# Nanobody variants against archaeal Gar1

The nanobody covered a patch of strands and loops on archaeal Gar1, a protein of the H/ACA RNA-protein complex. This surface combined hydrophobic side chains, accessible backbone groups and several charged residues. All structures and outcomes described here were computed, and none was checked by experiment.

Target sequence: MKRLGKVIHVDNKGNLIVRRESTKEKEVSIKLNSVVMNKNKKKIGKIQDVFGPVKNPYISVRVFKSINNLYKLKNEKVYISGR

Starting nanobody: QVQLQESGGGLVQAGGSLRLSCAASGRTISDYFMGWYRQAPGKEREFVATITRTGYTNYADSVKGRFTISRDNAKNTVYLQMNSLKPEDTAVYYCAAARWFSLSTTYGDPSAMDYWGQGTQVTVSS

Folding the sequences together gives this model.
């Protein structure tokens, strides 16, 4: 399980906006529409898009409808499966 | 695997317009980062325009304000509208797609793309 980044914002459509700490985090390759998990390996959503600055971009995550209390995810680390 | 086929190239006078199309098959492009790249004789392939999965666009400085990339996921097609064409725009234009990319790499770099079309020639006469 690899760290994707930290949730910095929940947008008005309920997507998680994730940012990496570029100087401290290992390089990772991502696949659009792949599953995103919390620290407990619970599936919370899928990578929706990558946007913004070309270096250290924002990552948008579409959250599954089954996930409640989205604002509690703010400042939480989120993860993808290895590779 | 996704297969990409460009069309719409040709000969046009300077100041004219062309619209390139990139038809995809094998997979839907709805999950793909898409782009247009070009290669003039004796030069390296260069970035022209990219469009992300949800529609964020980036353009090379040389084409900003003149070219527009768009996508139609229902038709599985990406477009490049080219206006105010210049002789310097003469090149083979390639459509490209990626679903994997490194978060530490400049996205839009040709090395970030997994799939490539065969190219379509655009020739702009003075």
């Amino acid at each position: 399980m690899k760290r994707l980044g930290k949730v910095i914002h929940v947008d008005n459509k309920g997507n998680l906006i994730v940012r990496r700490e570029s100087t401290k985090e290992k390089e990772v390759s991502i696949k659009l529409n792949s599953v995103v998990m919390n620290k407990n390996k619970k599936k919370i959503g899928k990578i929706q898009d990558v946007f913004g600055p070309v270096k250290n971009p924002y990552i948008s995550v579409r959250v599954f409808k089954s996930i409640n209390n989205l604002y509690k995810l703010k400042n939480e680390k989120v993860y993808i499966s290895g590779r | 695997q996704v297969q990409l086929q460009e069309s719409g190239g040709g000969l046009v006078q300077a100041g004219g317009s062309l619209r390139l199309s990139c038809a995809a098959s094998g997979r839907t492009i709805s999950d793909y980062f898409m782009g247009w790249y070009r290669q003039a004789p004796g030069k390296e392939r260069e970035f022209v325009a990219t469009i992300t999965r949800t529609g964020y666009t980036n353009y090379a400085d040389s084409v900003k304000g003149r070219f527009t990339i768009s996508r139609d996921n229902a038709k599985n097609t990406v477009y490049l509208q080219m206006n105010s064409l210049k002789p310097e725009d003469t090149a083979v234009y390639y459509c490209a797609a990626a679903r994997w990319f490194s978060l530490s790499t400049t996205y839009g770099d040709p090395s970030a793309m997994d799939y490539w079309g065969q190219g379509t020639q655009v020739t702009v006469s003075s």

Numbering ran sequentially along each chain, without an antibody scheme. Each mutant carried one change to the nanobody and was compared with the parent sequence, meaning the best design up to that point.

## R99Q

R99Q, in CDR3, left the modelled interaction about the same and was not kept. Arg99 had packed against Gar1 Lys31, bringing two positive charges close. Glutamine removed that pairing and kept the packing and the backbone hydrogen bond to Gar1 Leu32, but lost a side-chain bond to that residue's backbone. The effects may have cancelled.

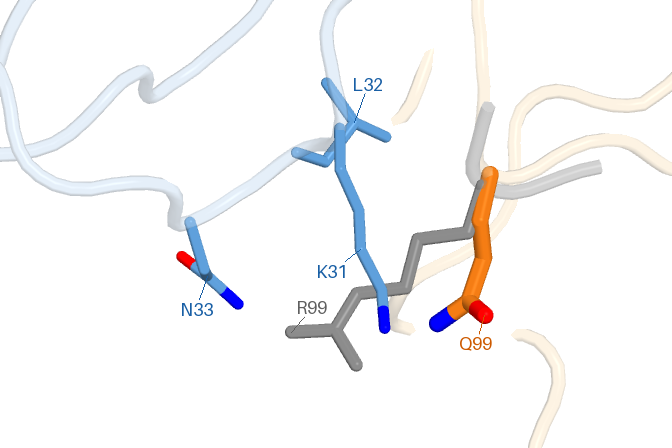
R99Q beside Gar1 Lys31, Leu32 and Asn33, with the old side chain gray, the new one orange and target residues blue. Dashes in these pictures mark polar contacts in a single prediction; only those that persist from model to model count as bonds in the text.

## T54S

The T54S mutant was predicted to bind worse. In CDR2, Thr54 had rested against Gar1 Gln48 and Asp49, hydrogen bonding to the aspartate through both backbone and side chain. Serine retained a hydroxyl, yet the mutant could not be placed reliably, suggesting that threonine's methyl group helped with packing or orientation.

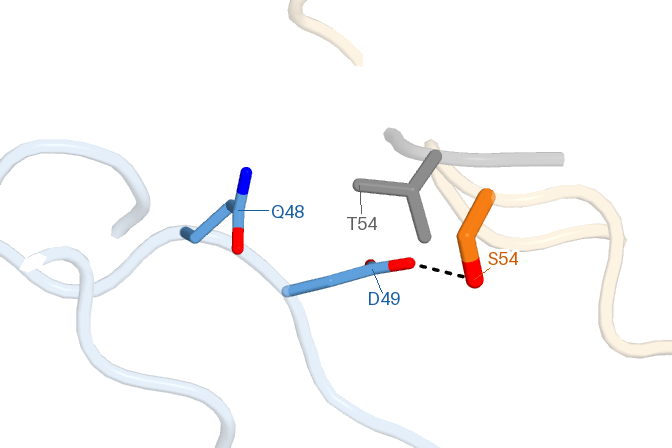
T54S with Gar1 Gln48 and Asp49.

## L103G

The calculation disfavored L103G. Leu103, in CDR3, had packed among Gar1 Arg20, Val28, Ile30 and Ile59 and shared a backbone hydrogen bond with Val28. No dependable binding arrangement emerged with glycine, which probably left this largely hydrophobic patch uncovered and loosened the loop.

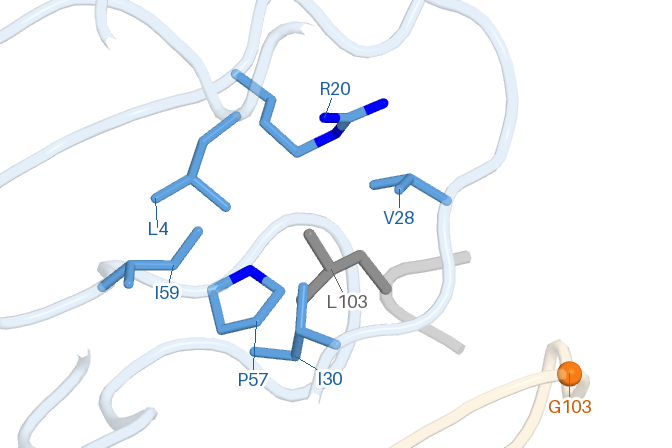
L103G laid onto the parent's pose, near Gar1 Arg20, Val28, Ile30 and Ile59.

## T52S

With T52S the modelled interaction got stronger, and this mutant became the parent sequence. Serine preserved the hydrogen bond from this CDR2 position to Gar1 Asp49, while nanobody Tyr107 gained packing against Gar1 Val50. Removing a methyl group may have let the neighbouring loops settle closer to the target.

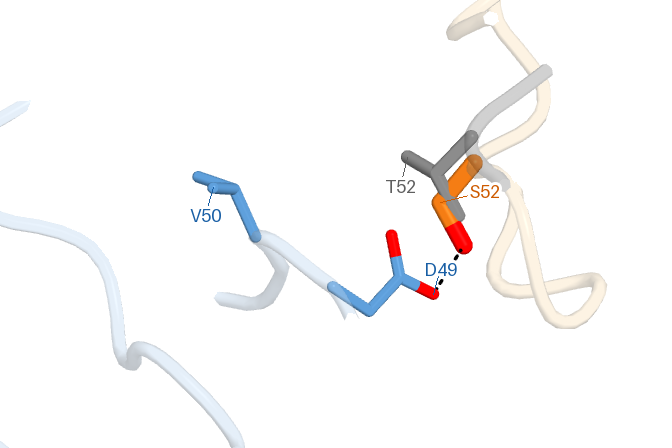
T52S next to Gar1 Asp49 and Val50.

## Y107G

Y107G ranked far lower than the parent sequence. Tyr107, in CDR3, had lain along Gar1 Val50 through Val54 and against Pro57. Its side chain had hydrogen bonded to the target's backbone at Gly52, and its main chain had done so at Val54. The glycine mutant had no trustworthy pose, consistent with losing a broad contact surface.

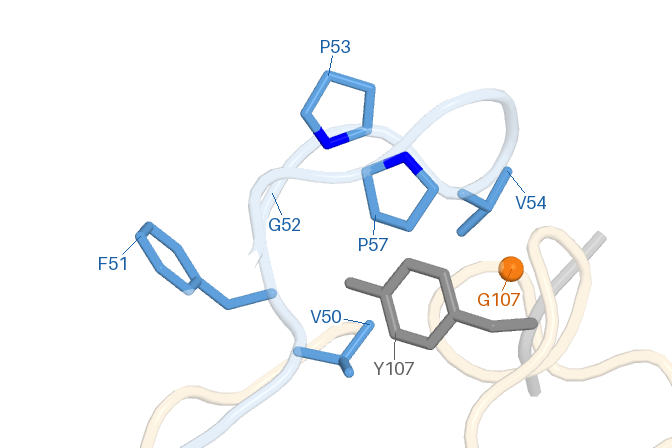
Y107G laid onto the parent's pose, with Gar1 Val50 through Val54 and Pro57.

## F101Y

By the model, F101Y made binding much less likely. Phe101, in CDR3, had nestled against Gar1 Ile30, Leu32 and Val50, with a backbone hydrogen bond to Ile30. The mutant's placement was uncertain. An added hydroxyl may have been too bulky or too polar for this hydrophobic site.

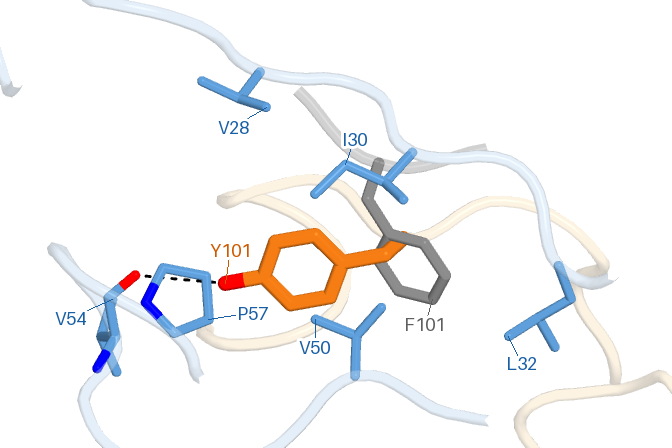
F101Y among Gar1 Val28, Ile30, Leu32, Val50, Val54 and Pro57.

## F101M

F101M was predicted to bind far worse. Methionine offered a flexible hydrophobic chain in place of the ring that had touched Gar1 Ile30, Leu32 and Val50, but no reliable complex resulted. Hydrophobicity alone seemed insufficient, pointing to a need for phenylalanine's flat, rigid shape.

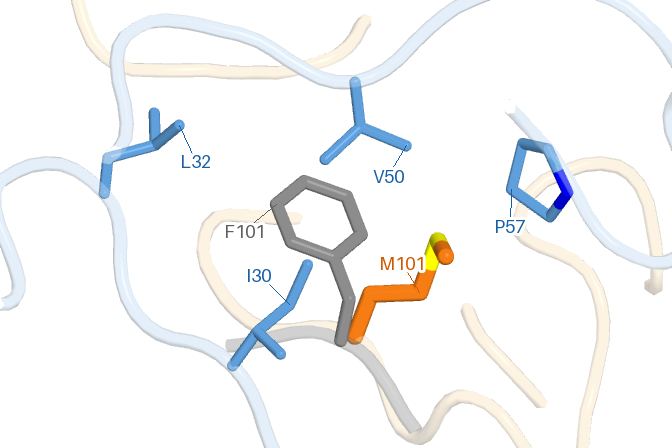
F101M with Gar1 Ile30, Leu32, Val50 and Pro57.

## L103V

The modelled interaction weakened with L103V. Valine kept the packing against Gar1 Arg20, Val28 and Ile30 and the backbone bond to Val28, but no longer reached Ile59. A new contact between nanobody Ser102 and Gar1 Glu27 did not compensate. Together with the glycine mutant, this suggested that leucine's reach mattered.

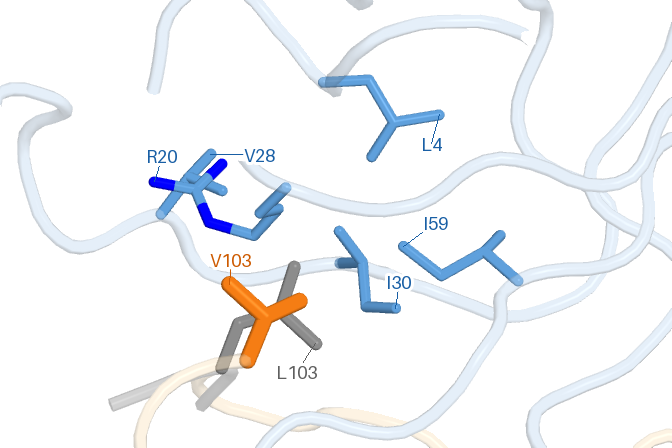
L103V near Gar1 Leu4, Arg20, Val28, Ile30 and Ile59.

## R53Y

R53Y was strongly disfavored by the calculation. In CDR2, Arg53 had leaned on Gar1 Leu32, bonded to the backbone of Gln48 and used its own backbone to bond to Asp49. The tyrosine mutant could not be positioned with confidence, perhaps because a rigid ring could not follow arginine's path across the surface.

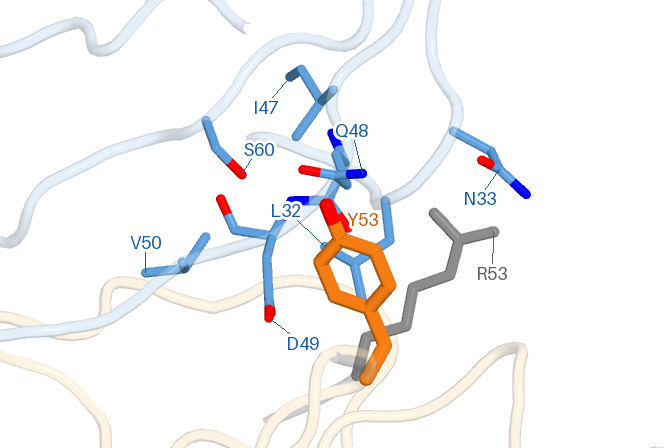
R53Y laid onto the parent's pose, near Gar1 Leu32, Asn33, Gln48 and Asp49.

## R53G

The R53G mutant ranked lower. Glycine removed the side chain that had met Gar1 Leu32 and Gln48, and the model found no convincing arrangement. The lost contacts and a more flexible CDR2 were both plausible causes.

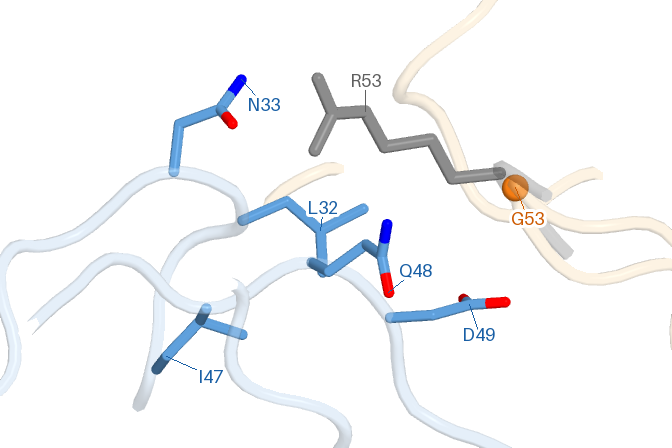
R53G with Gar1 Leu32, Asn33, Ile47, Gln48 and Asp49.

## Y107R

Y107R was predicted to bind about as well as the parent sequence, which stayed in place. Arginine packed against Gar1 Val50 and Phe51 and hydrogen bonded to the backbones of Gly52 and Pro53, giving up tyrosine's contacts with Val54 and Pro57. A long side chain able to bond to this target loop apparently could stand in for the ring.

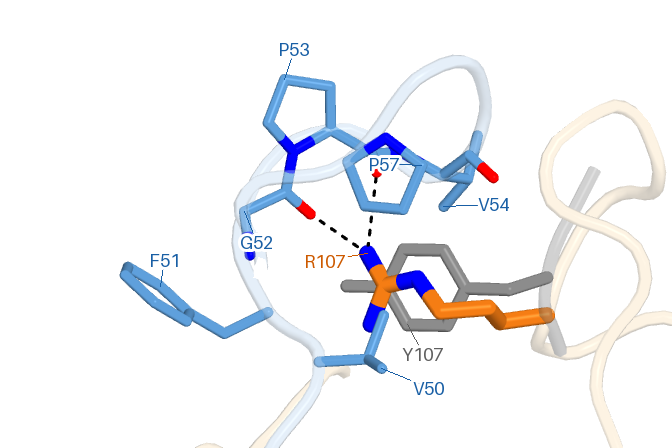
Y107R along Gar1 Val50 through Val54 and Pro57.

## R53N

R53N made the nanobody less likely to bind, by the model. Asparagine kept arginine's contacts with Gar1 Leu32, Gln48 and Asp49 and added packing against Asp49. Elsewhere, nanobody Trp100 lost contact with Gar1 Ser29, and nanobody Tyr107 lost its packing against Gar1 Val50 and its backbone bond to Val54. The shorter residue may have shifted how CDR3 sat.

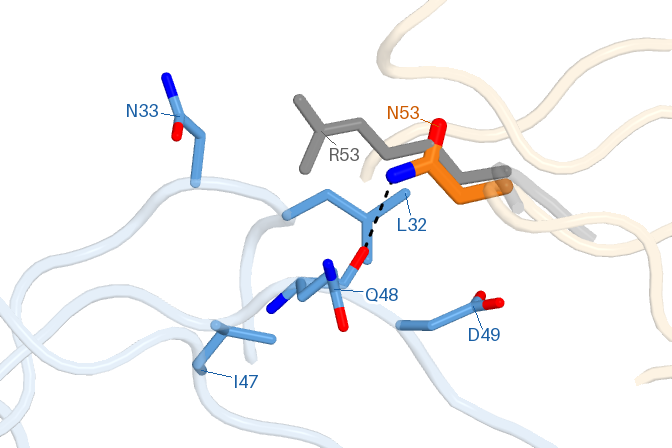
R53N beside Gar1 Leu32, Asn33, Ile47, Gln48 and Asp49.

## F33Y

The modelled interaction became much weaker with F33Y. Nanobody Phe33, in CDR1, had only grazed Gar1 Leu32 and Val50, yet the mutant lacked a credible pose. Such light contacts did not explain so large an effect, although there may have been no room for a hydroxyl.

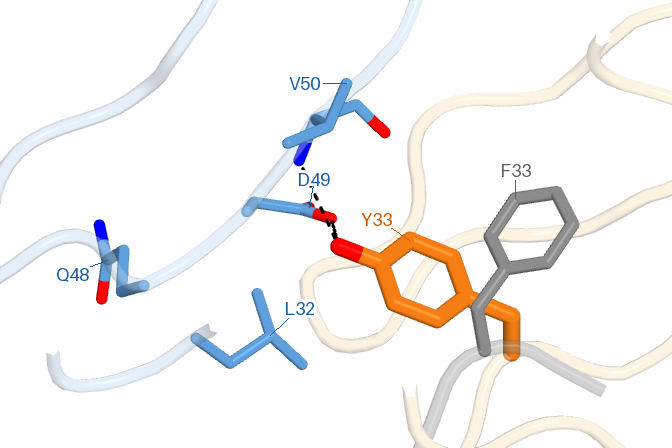
F33Y near Gar1 Leu32, Gln48, Asp49 and Val50.

## T106P

T106P ranked far higher and joined T52S in the parent sequence. Thr106, in CDR3, had packed against Gar1 Val54, and proline extended that contact to Lys55. Nanobody Arg99 gained packing against Gar1 Leu32, while nanobody Trp100 lost it at Gar1 Ser29. Because proline restricts the backbone, it may also have held CDR3 in a shape suited to the target.

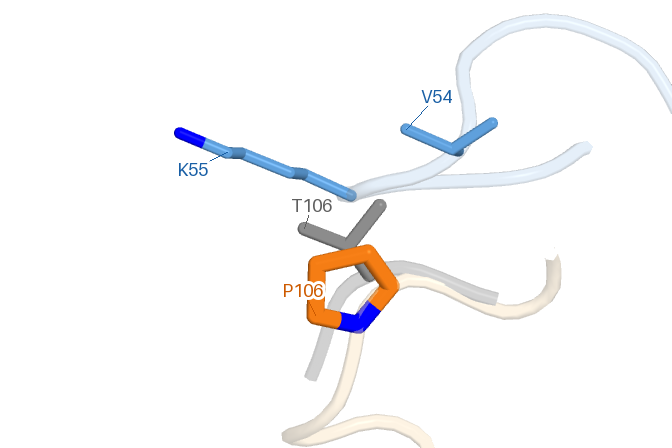
T106P against Gar1 Val54 and Lys55.

## S102T

The S102T mutant was predicted to bind worse. Ser102, in CDR3, had made only glancing contact with Gar1 Glu27, Val28 and Ser29. Threonine packed against Glu27 and hydrogen bonded to Ser29, so the contacts, which looked like gains, did not account for the result.

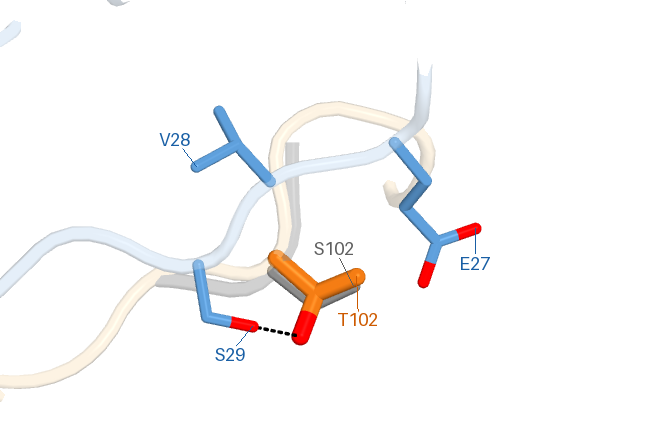
S102T with Gar1 Glu27, Val28 and Ser29.

## R99V

The calculation favored R99V, and the change was carried forward. Valine kept the packing against Gar1 Lys31 and the backbone bond to Leu32, though it no longer packed against Leu32. Nanobody Leu103 also picked up contact with Gar1 Ile59. Relief of charge repulsion may have helped, but glutamine had offered that without benefit in an earlier parent, so valine's preference for an extended backbone perhaps contributed.

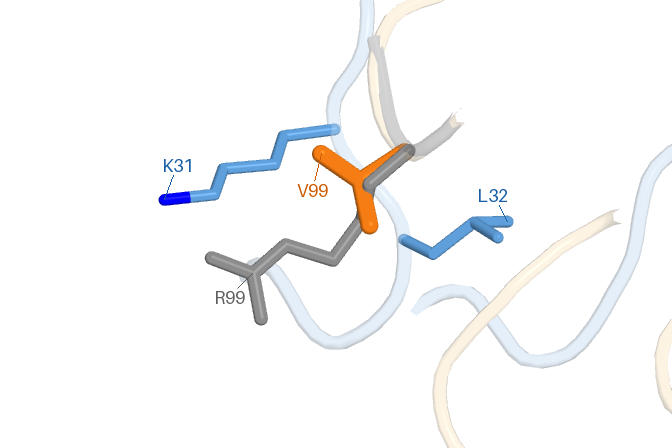
R99V beside Gar1 Lys31 and Leu32.

## F101L

F101L was much less likely to bind, by the model. Leucine retained the backbone bond to Gar1 Ile30 and the packing against Leu32 and Val50. Nanobody Trp100 regained Gar1 Ser29, but nanobody Asp31 and Arg53 both lost hydrogen bonds to Gar1 Asn33. A smaller, branched side chain may have filled the site less well and disturbed the neighbouring loops.

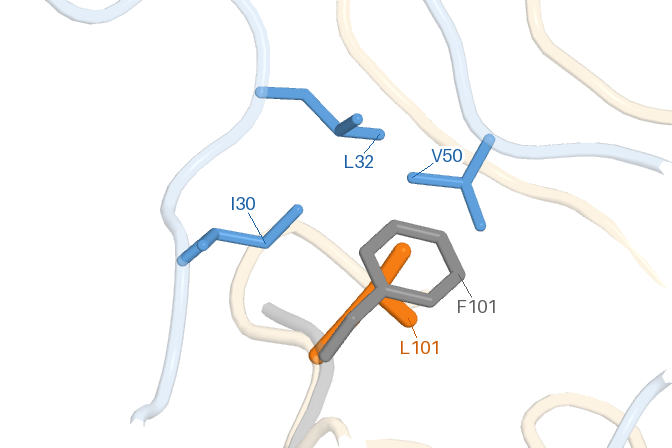
F101L with Gar1 Ile30, Leu32 and Val50.

## S102T

In the parent sequence carrying Val99, S102T ranked about level and was not adopted. Threonine again replaced serine's light touches with packing against Gar1 Glu27 and a hydrogen bond to Ser29. In neither background did these added contacts improve predicted binding.

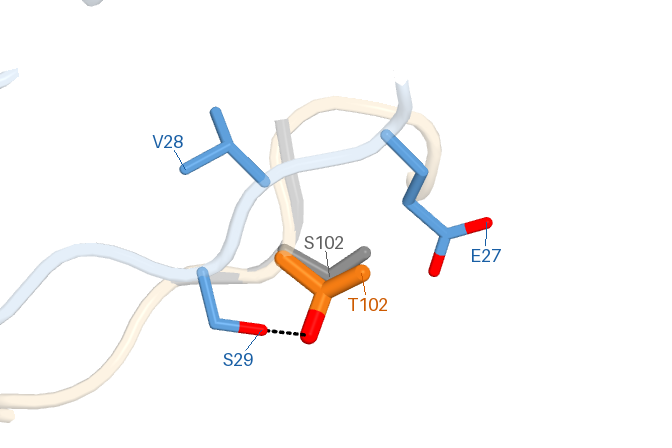
S102T next to Gar1 Glu27, Val28 and Ser29.

## F101Y

Repeated alongside Val99 and Pro106, F101Y was again predicted to bind far worse. Tyrosine kept the backbone bond to Gar1 Ile30 and the contact with Val50, but left Leu32 for Val54 and Pro57, bonding to the Val54 backbone. Nanobody Phe33 gained packing against Gar1 Leu32 and Val50. However, nanobody Trp100 traded Gar1 Ile30 for Ser29, and nanobody Leu103 lost Gar1 Val28 and Ile30. Accommodating the hydroxyl seemed to pull CDR3 away from its hydrophobic contacts.

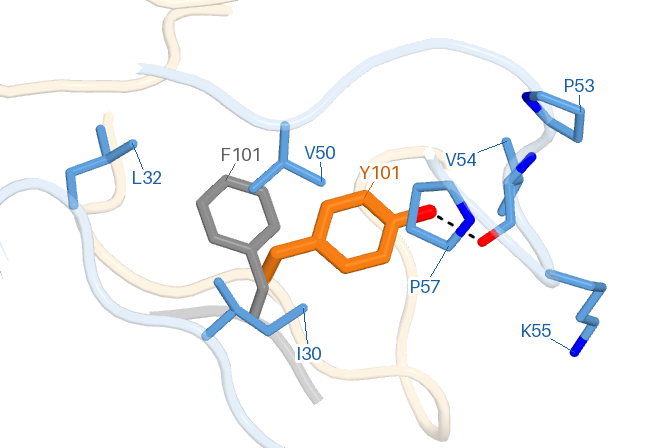
F101Y among Gar1 Ile30, Leu32, Val50, Val54 and Pro57.

## The final design and what the predictions favored

The best design combined T52S, T106P and R99V. It ranked far higher than the starting nanobody, and its interface was predicted with confidence.

Final nanobody: QVQLQESGGGLVQAGGSLRLSCAASGRTISDYFMGWYRQAPGKEREFVATISRTGYTNYADSVKGRFTISRDNAKNTVYLQMNSLKPEDTAVYYCAAAVWFSLSTPYGDPSAMDYWGQGTQVTVSS

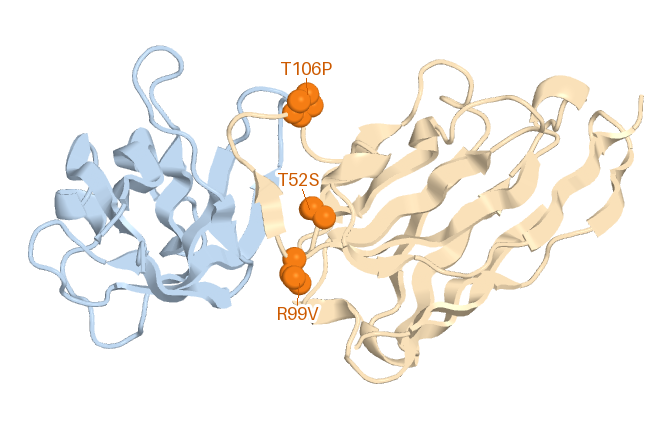
The whole final complex, with Gar1 pale blue, the nanobody pale orange and side chains that differ from the start as orange spheres.

The predictions favored a CDR3 that paired its backbone with Gar1 Val28, Ile30 and Leu32 and covered the nearby hydrophobic surface. On the nanobody, this called for phenylalanine at 101, leucine's reach at 103 and a compact, uncharged valine at 99, beside Gar1 Lys31. Over the target's loop from Gly52 to Lys55, the model preferred proline at nanobody position 106 and a large hydrogen-bonding residue at 107, either tyrosine or arginine.

Around Gar1 Asp49, the favored CDR2 had a small hydroxyl-bearing serine at 52, a long arginine at 53 and threonine at 54. Nanobody Asp31, Tyr56, Trp100 and Ser104 also made contacts but were never varied.

By these calculations, the nanobody changes to avoid were glycine at 53, 103 or 107, shorter side chains at 53, 54 or 103, tyrosine at 33 or 53, and every tested replacement of Phe101. Threonine at 102 added contacts without any predicted benefit.